Biochemist: How does an antibody grip a surface where greasy patches sit among carboxylates? That is the problem on this PAS fold-containing protein from Chitinophaga.

The target is: MDSKELFINGGETGQMMHIYQWKNNIIGTPDTWPPHLRTCVRIMLTSVQPMFIWWGEQFIHLYNDAFIPFAGKGHPAIMGRPAAEIWPDEWGRLSPVATAAVVENAGSFIKSSYFLLKKEEDTEELSYAFSYSPIIGPDNIVDGLLCVYNNYLNPIMGHRETLEVPVVENPEDVDLSTRLGK

The starting Fv is: VH: EVQLVESGGGLVQPGGSLRLSCAASGFTFDEYSFNWVRQAPGKGLEWVSYINGNGNRIYYADSVKGRFTISRDNAKNSLYLQMNSLRAEDTAVYYCARSPRYSFGSGNFDSSAYWGQGTLVTVSS VL: DIVMTQSPLSLPVTPGEPASISCRSSQSLQVMRPYYKLDWYLQKPGQSPQLLIYLGSNRASGVPDRFSGSGSGTDFTLKISRVEAEDVGVYYCMQSIRGSTFGQGTRLEIK

Structural biologist: It has to cover the nonpolar parts while leaving the acids water or polar partners. All structures and binding verdicts here are computed, not measured. Numbering is sequential along each chain; H: and L: mark the antibody's heavy and light chains, and target residues have no prefix.

Biochemist: What about H:G105Y/L:M32D?

Structural biologist: H:Gly105 in CDR-H3 makes a backbone hydrogen bond with Glu57, and L:Met32 in CDR-L1 lies against Gly56, Glu57, Val102 and Asp143. The mutant scores below the start, with no reliable pose. Aspartate between two acids may be repelled, though tyrosine's bulk could also be responsible.

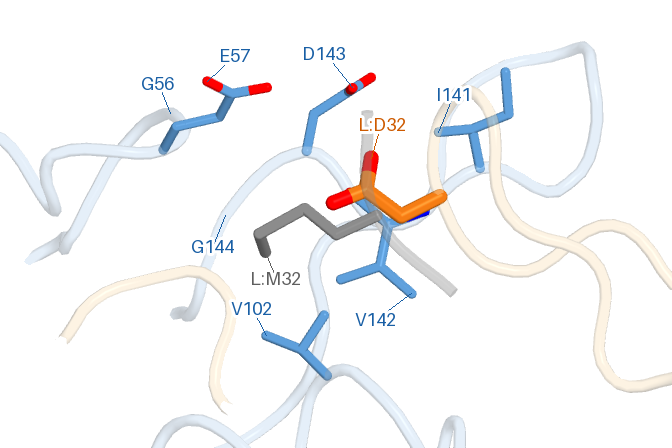
L:M32D near Glu57, Val102 and Asp143, with the old side chain gray, the new one orange and target residues blue. Here and below, any dashes link polar atoms that lie close in one sampled model; the description keeps to bonds found in a majority of the models.

Biochemist: And H:Y102L?

Structural biologist: H:Tyr102 in CDR-H3 only grazes Pro96 and Thr99. This one scores above the start and becomes the current lead. Leucine grazes the same pair and H:Tyr59 loses Glu172, so the contacts don't explain the gain.

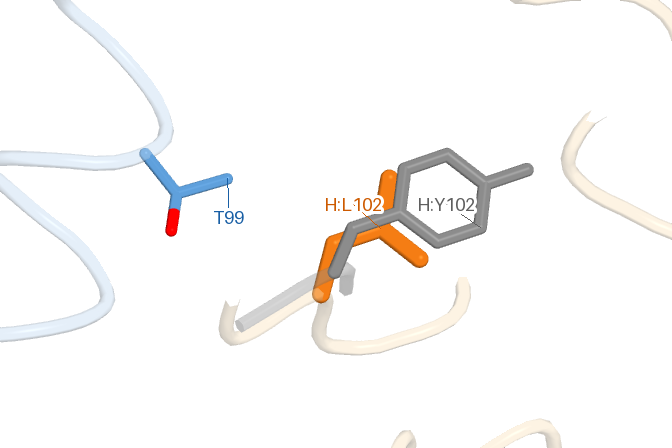
H:Y102L beside Thr99.

Biochemist: What does H:L102F/L:Q30G do?

Structural biologist: H:Leu102 has that light contact, while L:Gln30 rests on Ile141. The pair scores below the current lead. The pose shifts, glycine hardly reaches Ile141, and H:Ser103 loses its hydrogen bond to Ser95. Either replacement could be unsettling the fit.

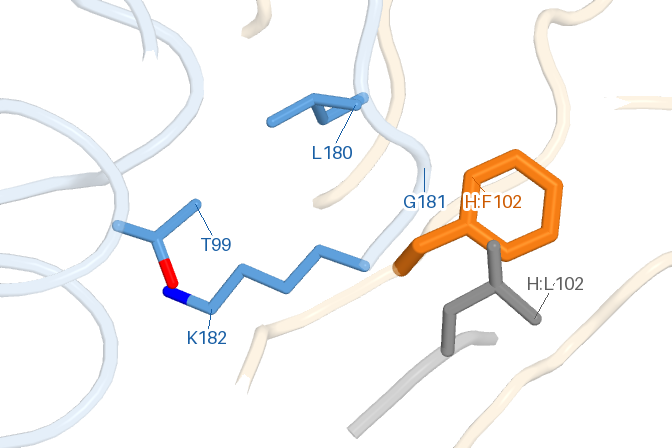
H:L102F with Thr99 and Leu180 to Lys182.

Biochemist: How about H:R101Y/H:F104A?

Structural biologist: H:Arg101 hydrogen-bonds to the Gly92 backbone. H:Phe104 nestles against Phe59, Thr99, Val102 and Val103, its backbone bonding to Ser95 and Thr99. The mutant scores far below the lead, and no dependable pose emerges. Removing the ring probably empties a hydrophobic patch, but the arginine's loss may contribute.

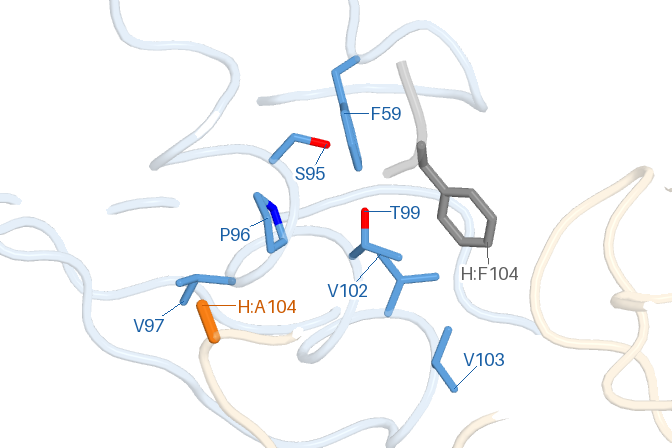
H:F104A laid onto the earlier design's pose, among Phe59, Thr99, Val102 and Val103.

Biochemist: And H:G105N alone?

Structural biologist: It replaces the glycine bonded to Glu57, and scores below the lead. The pose is too uncertain to read contacts from; perhaps the loop, in this setting, accommodates a side chain poorly.

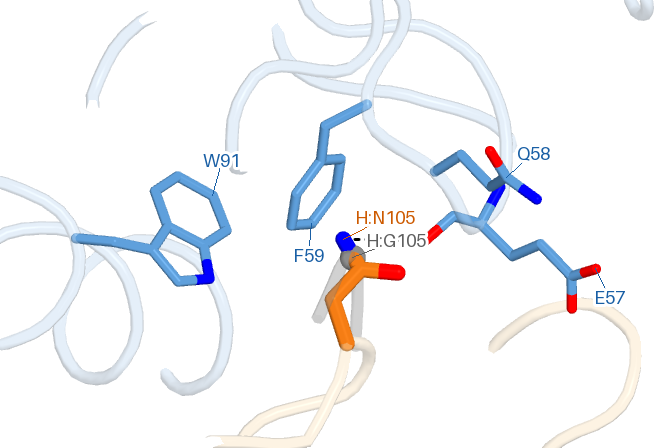
H:G105N near Glu57, Phe59 and Trp91.

Biochemist: What about H:G105N/L:V31I/L:R98N?

Structural biologist: Besides that glycine, this changes L:Val31, which touches Val103, and L:Arg98 in CDR-L3, which has no stable contact in the lead. The trio scores above it and takes over. H:Asn105 bonds to the Glu57 backbone and, through its own backbone, to Trp91. L:Ile31 keeps Val103 and adds a backbone bond with Val142, while L:Asn98 meets Glu172. Since H:G105N alone loses ground, the gain seems to need one or both light-chain replacements.

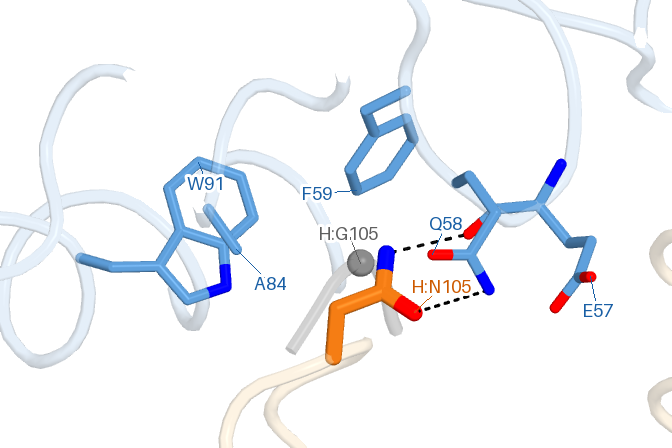
H:G105N with Glu57, Ala84 and Trp91.

Biochemist: Where does H:S103A/L:P34S land?

Structural biologist: H:Ser103 hydrogen-bonds to Ser95 and touches Pro96; L:Pro34 leans on Glu57. Together the replacements score far above the current lead, and both are carried forward. Alanine fits against Ser95 and Pro96. L:Ser34 bonds to Glu57 through both backbone and side chain, and the L:Arg33 backbone joins in. Serine offers an amide hydrogen and a hydroxyl that proline lacks, which plausibly suits this acid, though alanine may share the credit.

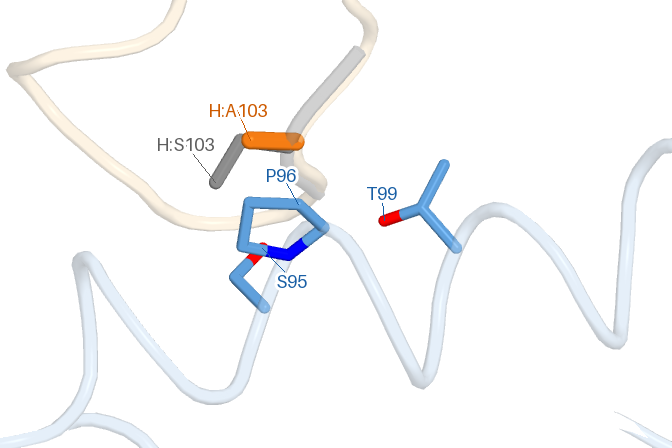
H:S103A beside Ser95, Pro96 and Thr99.

Biochemist: What happens on reverting with L:I31V?

Structural biologist: L:Ile31 has its Val103 contact and Val142 backbone bond. Valine scores below it. Both interactions survive and Val102 is added, while H:Asn105 loses its packing against Trp91. Isoleucine's extra carbon may seat the loops better, but the local contacts don't show why.

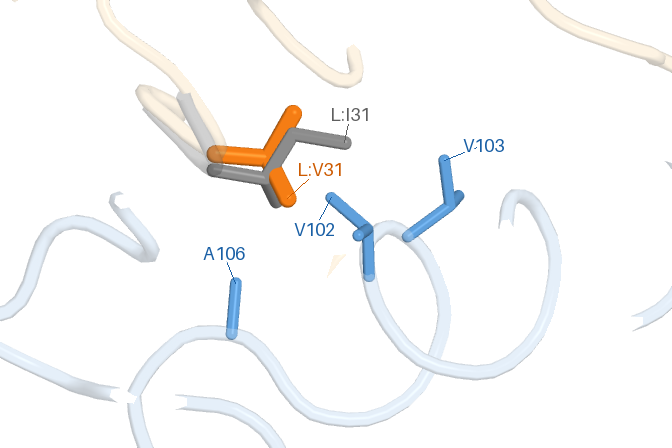
L:I31V near Val102, Val103 and Ala106.

Biochemist: And L:S34I?

Structural biologist: L:Ser34 holds Glu57 with hydrogen bonds. With isoleucine, the design scores far below the lead. The new residue merely presses against Glu57, and L:Tyr35 loses its contact there. A carboxylate probably pays dearly for trading polar partners for hydrocarbon.

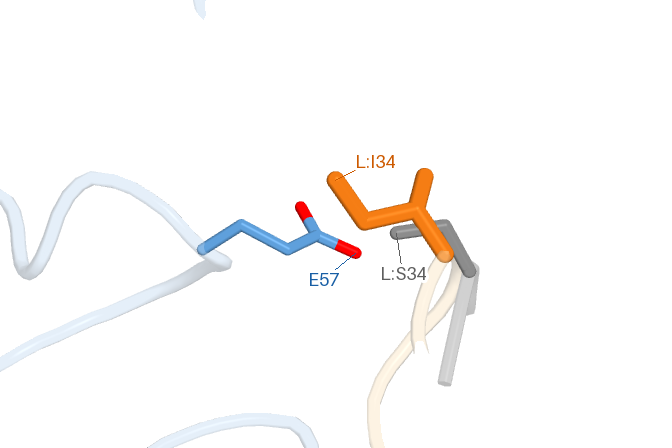
L:S34I next to Glu57.

Biochemist: What about H:S111D/L:R33K?

Structural biologist: H:Ser111 in CDR-H3 makes no lasting contact. L:Arg33 forms salt bridges with Asp139 and Asp143, touches Ile141 and bonds to Glu57 through its backbone. The mutant scores level with the lead, which stays. Aspartate finds no partner, and lysine keeps only the backbone bond. Those salt bridges apparently add little, perhaps because water competes for the charges.

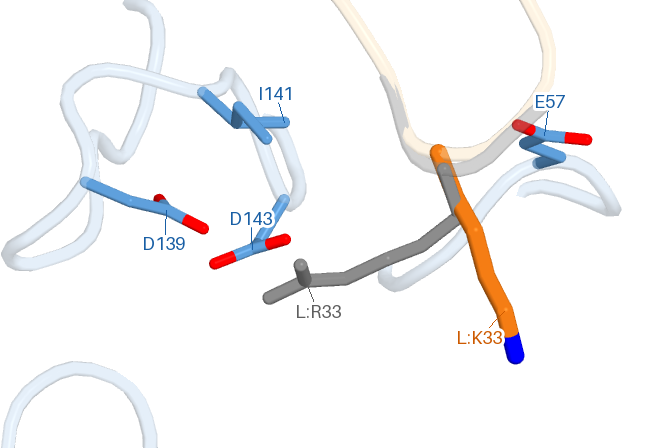
L:R33K with Glu57, Asp139, Ile141 and Asp143.

Biochemist: And H:G107P?

Structural biologist: H:Gly107, also in CDR-H3, has no consistent contact with the target. Proline scores about the same and isn't kept. It stays clear too, although H:Ser106 gains a hydrogen bond to Trp91. The loop seems to tolerate stiffening here.

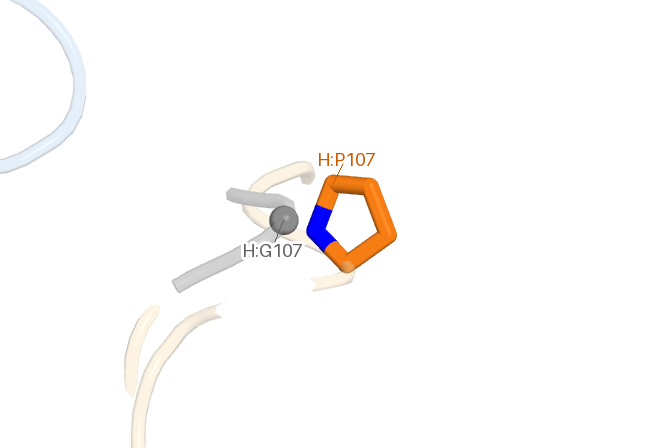
H:G107P, with no target residue close enough to draw.

Biochemist: How does H:I58G/H:Y59R/L:K37F fare?

Structural biologist: In CDR-H2, H:Ile58 lies against Val167 and Glu169 and pairs backbones with Val168 and Asn170, while H:Tyr59 covers Asn170 and Pro171. L:Lys37 touches Val103. The result scores far below the lead. Phenylalanine keeps Val103, but both heavy-chain positions let go, and H:Tyr60 loses its backbone bond to Asn170. That suggests the strand-like pairing needs side-chain support.

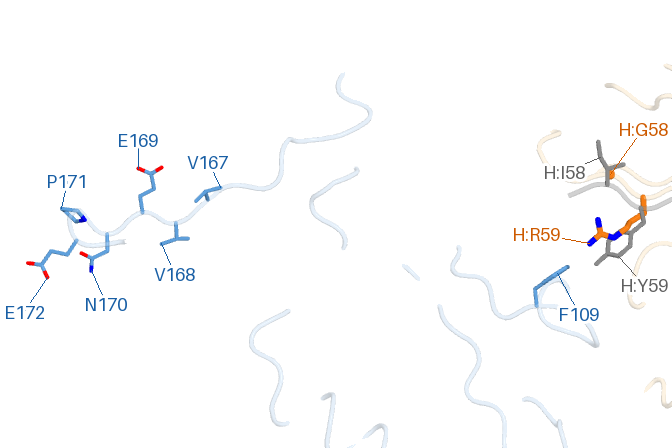
H:I58G/H:Y59R alongside Val167 to Glu172.

Biochemist: What of H:R101E/H:L102Y/L:Q30R?

Structural biologist: H:Arg101 now rests on Pro96, H:Leu102 brushes Pro96, Thr99 and Val103, and L:Gln30 touches Ile141. This combination also scores far below the lead. L:Arg30 keeps Ile141, but the pose moves: glutamate makes no steady contact, tyrosine just skims Ser95, and H:Ala103 leaves Ser95 and Pro96. Reversing a charge against an acidic target may hurt, as may restoring tyrosine.

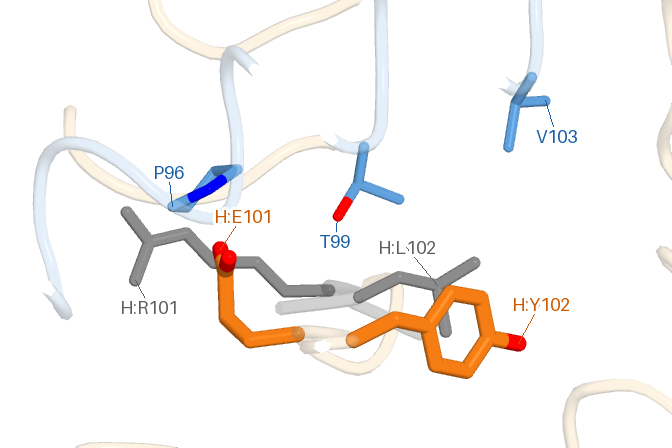
H:R101E/H:L102Y near Pro96, Thr99 and Val103.

Biochemist: And H:Y59H/L:Q30Y?

Structural biologist: The old residues cover Asn170 and Pro171, and Ile141, respectively. Their replacement scores below the lead. L:Tyr30 still reaches Ile141, but histidine disengages, H:Asn56 loses Val165 and Val168, and H:Ile58 loses Val167. The smaller, more polar ring may anchor CDR-H2 less well.

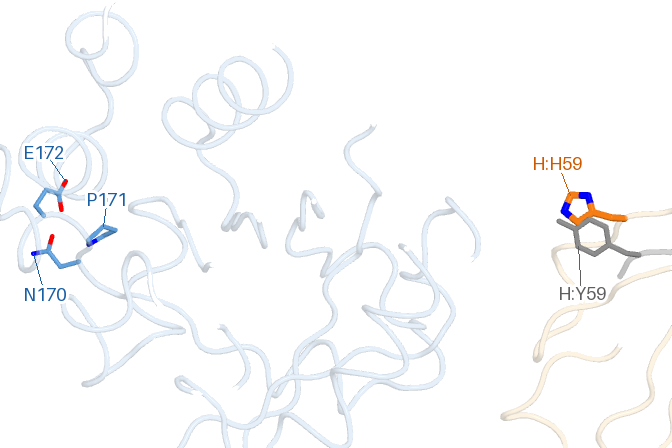
H:Y59H beside Asn170, Pro171 and Glu172.

Biochemist: What about H:Y59W/H:L102H/L:S34R?

Structural biologist: Here go the tyrosine on Asn170 and Pro171, the lightly touching leucine, and the serine bonded to Glu57. The mutant scores below the lead. Tryptophan preserves tyrosine's contacts, histidine meets Val103, and arginine keeps the backbone bond and forms a salt bridge with Glu57. However, L:Arg33 loses its bond to Glu57 and H:Asn105 its packing against Trp91. Arginine may crowd the loop, but no single replacement can be blamed.

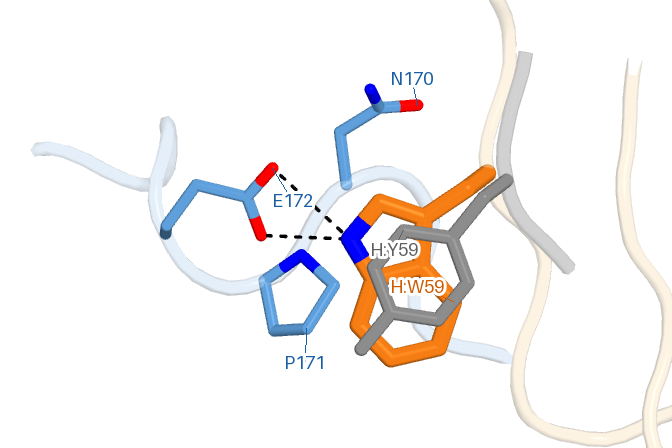
H:Y59W beside Asn170, Pro171 and Glu172.

Biochemist: Which design comes out best overall?

Structural biologist: The one carrying H:Y102L/H:S103A/H:G105N/L:V31I/L:P34S/L:R98N. It scores far above the start, with a confidently predicted interface.

Its sequence is: VH: EVQLVESGGGLVQPGGSLRLSCAASGFTFDEYSFNWVRQAPGKGLEWVSYINGNGNRIYYADSVKGRFTISRDNAKNSLYLQMNSLRAEDTAVYYCARSPRLAFNSGNFDSSAYWGQGTLVTVSS VL: DIVMTQSPLSLPVTPGEPASISCRSSQSLQIMRSYYKLDWYLQKPGQSPQLLIYLGSNRASGVPDRFSGSGSGTDFTLKISRVEAEDVGVYYCMQSINGSTFGQGTRLEIK

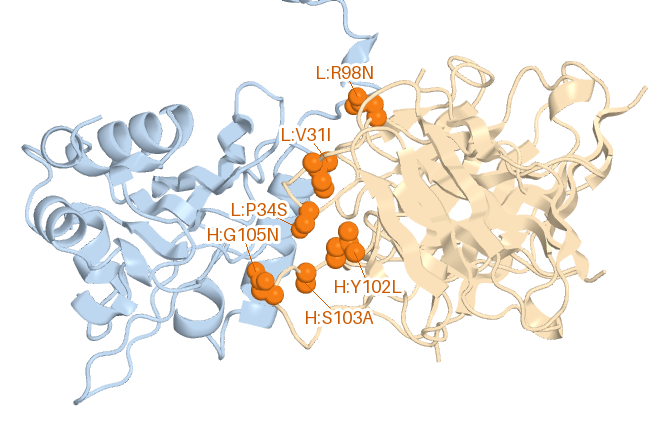
The final complex, with the target pale blue, the binder pale orange and side chains that differ from the start as orange spheres.

Biochemist: So what does this target want?

Structural biologist: The predictions favor hydrophobic packing framed by backbone hydrogen bonds. That means an aromatic H:Phe104 against Phe59, Thr99 and Val102, a small H:Ala103 by Pro96, and L:Ile31 on Val103. Glu57 is best served by a small hydrogen-bond donor, L:Ser34. Along Val165 to Pro171, the models favor branched H:Ile58 and a large ring like H:Tyr59 supporting the backbone pairing. Leucine beats tyrosine at H:102, and H:Asn105 appears useful only with accompanying changes.

They argue against a hydrophobic side chain at L:34 and, less certainly because other replacements came along, against acids at L:32 or H:101 and against stripping the side chains from H:58 or H:104. Acidic as the site is, salt bridges alone are no guarantee of better predicted binding.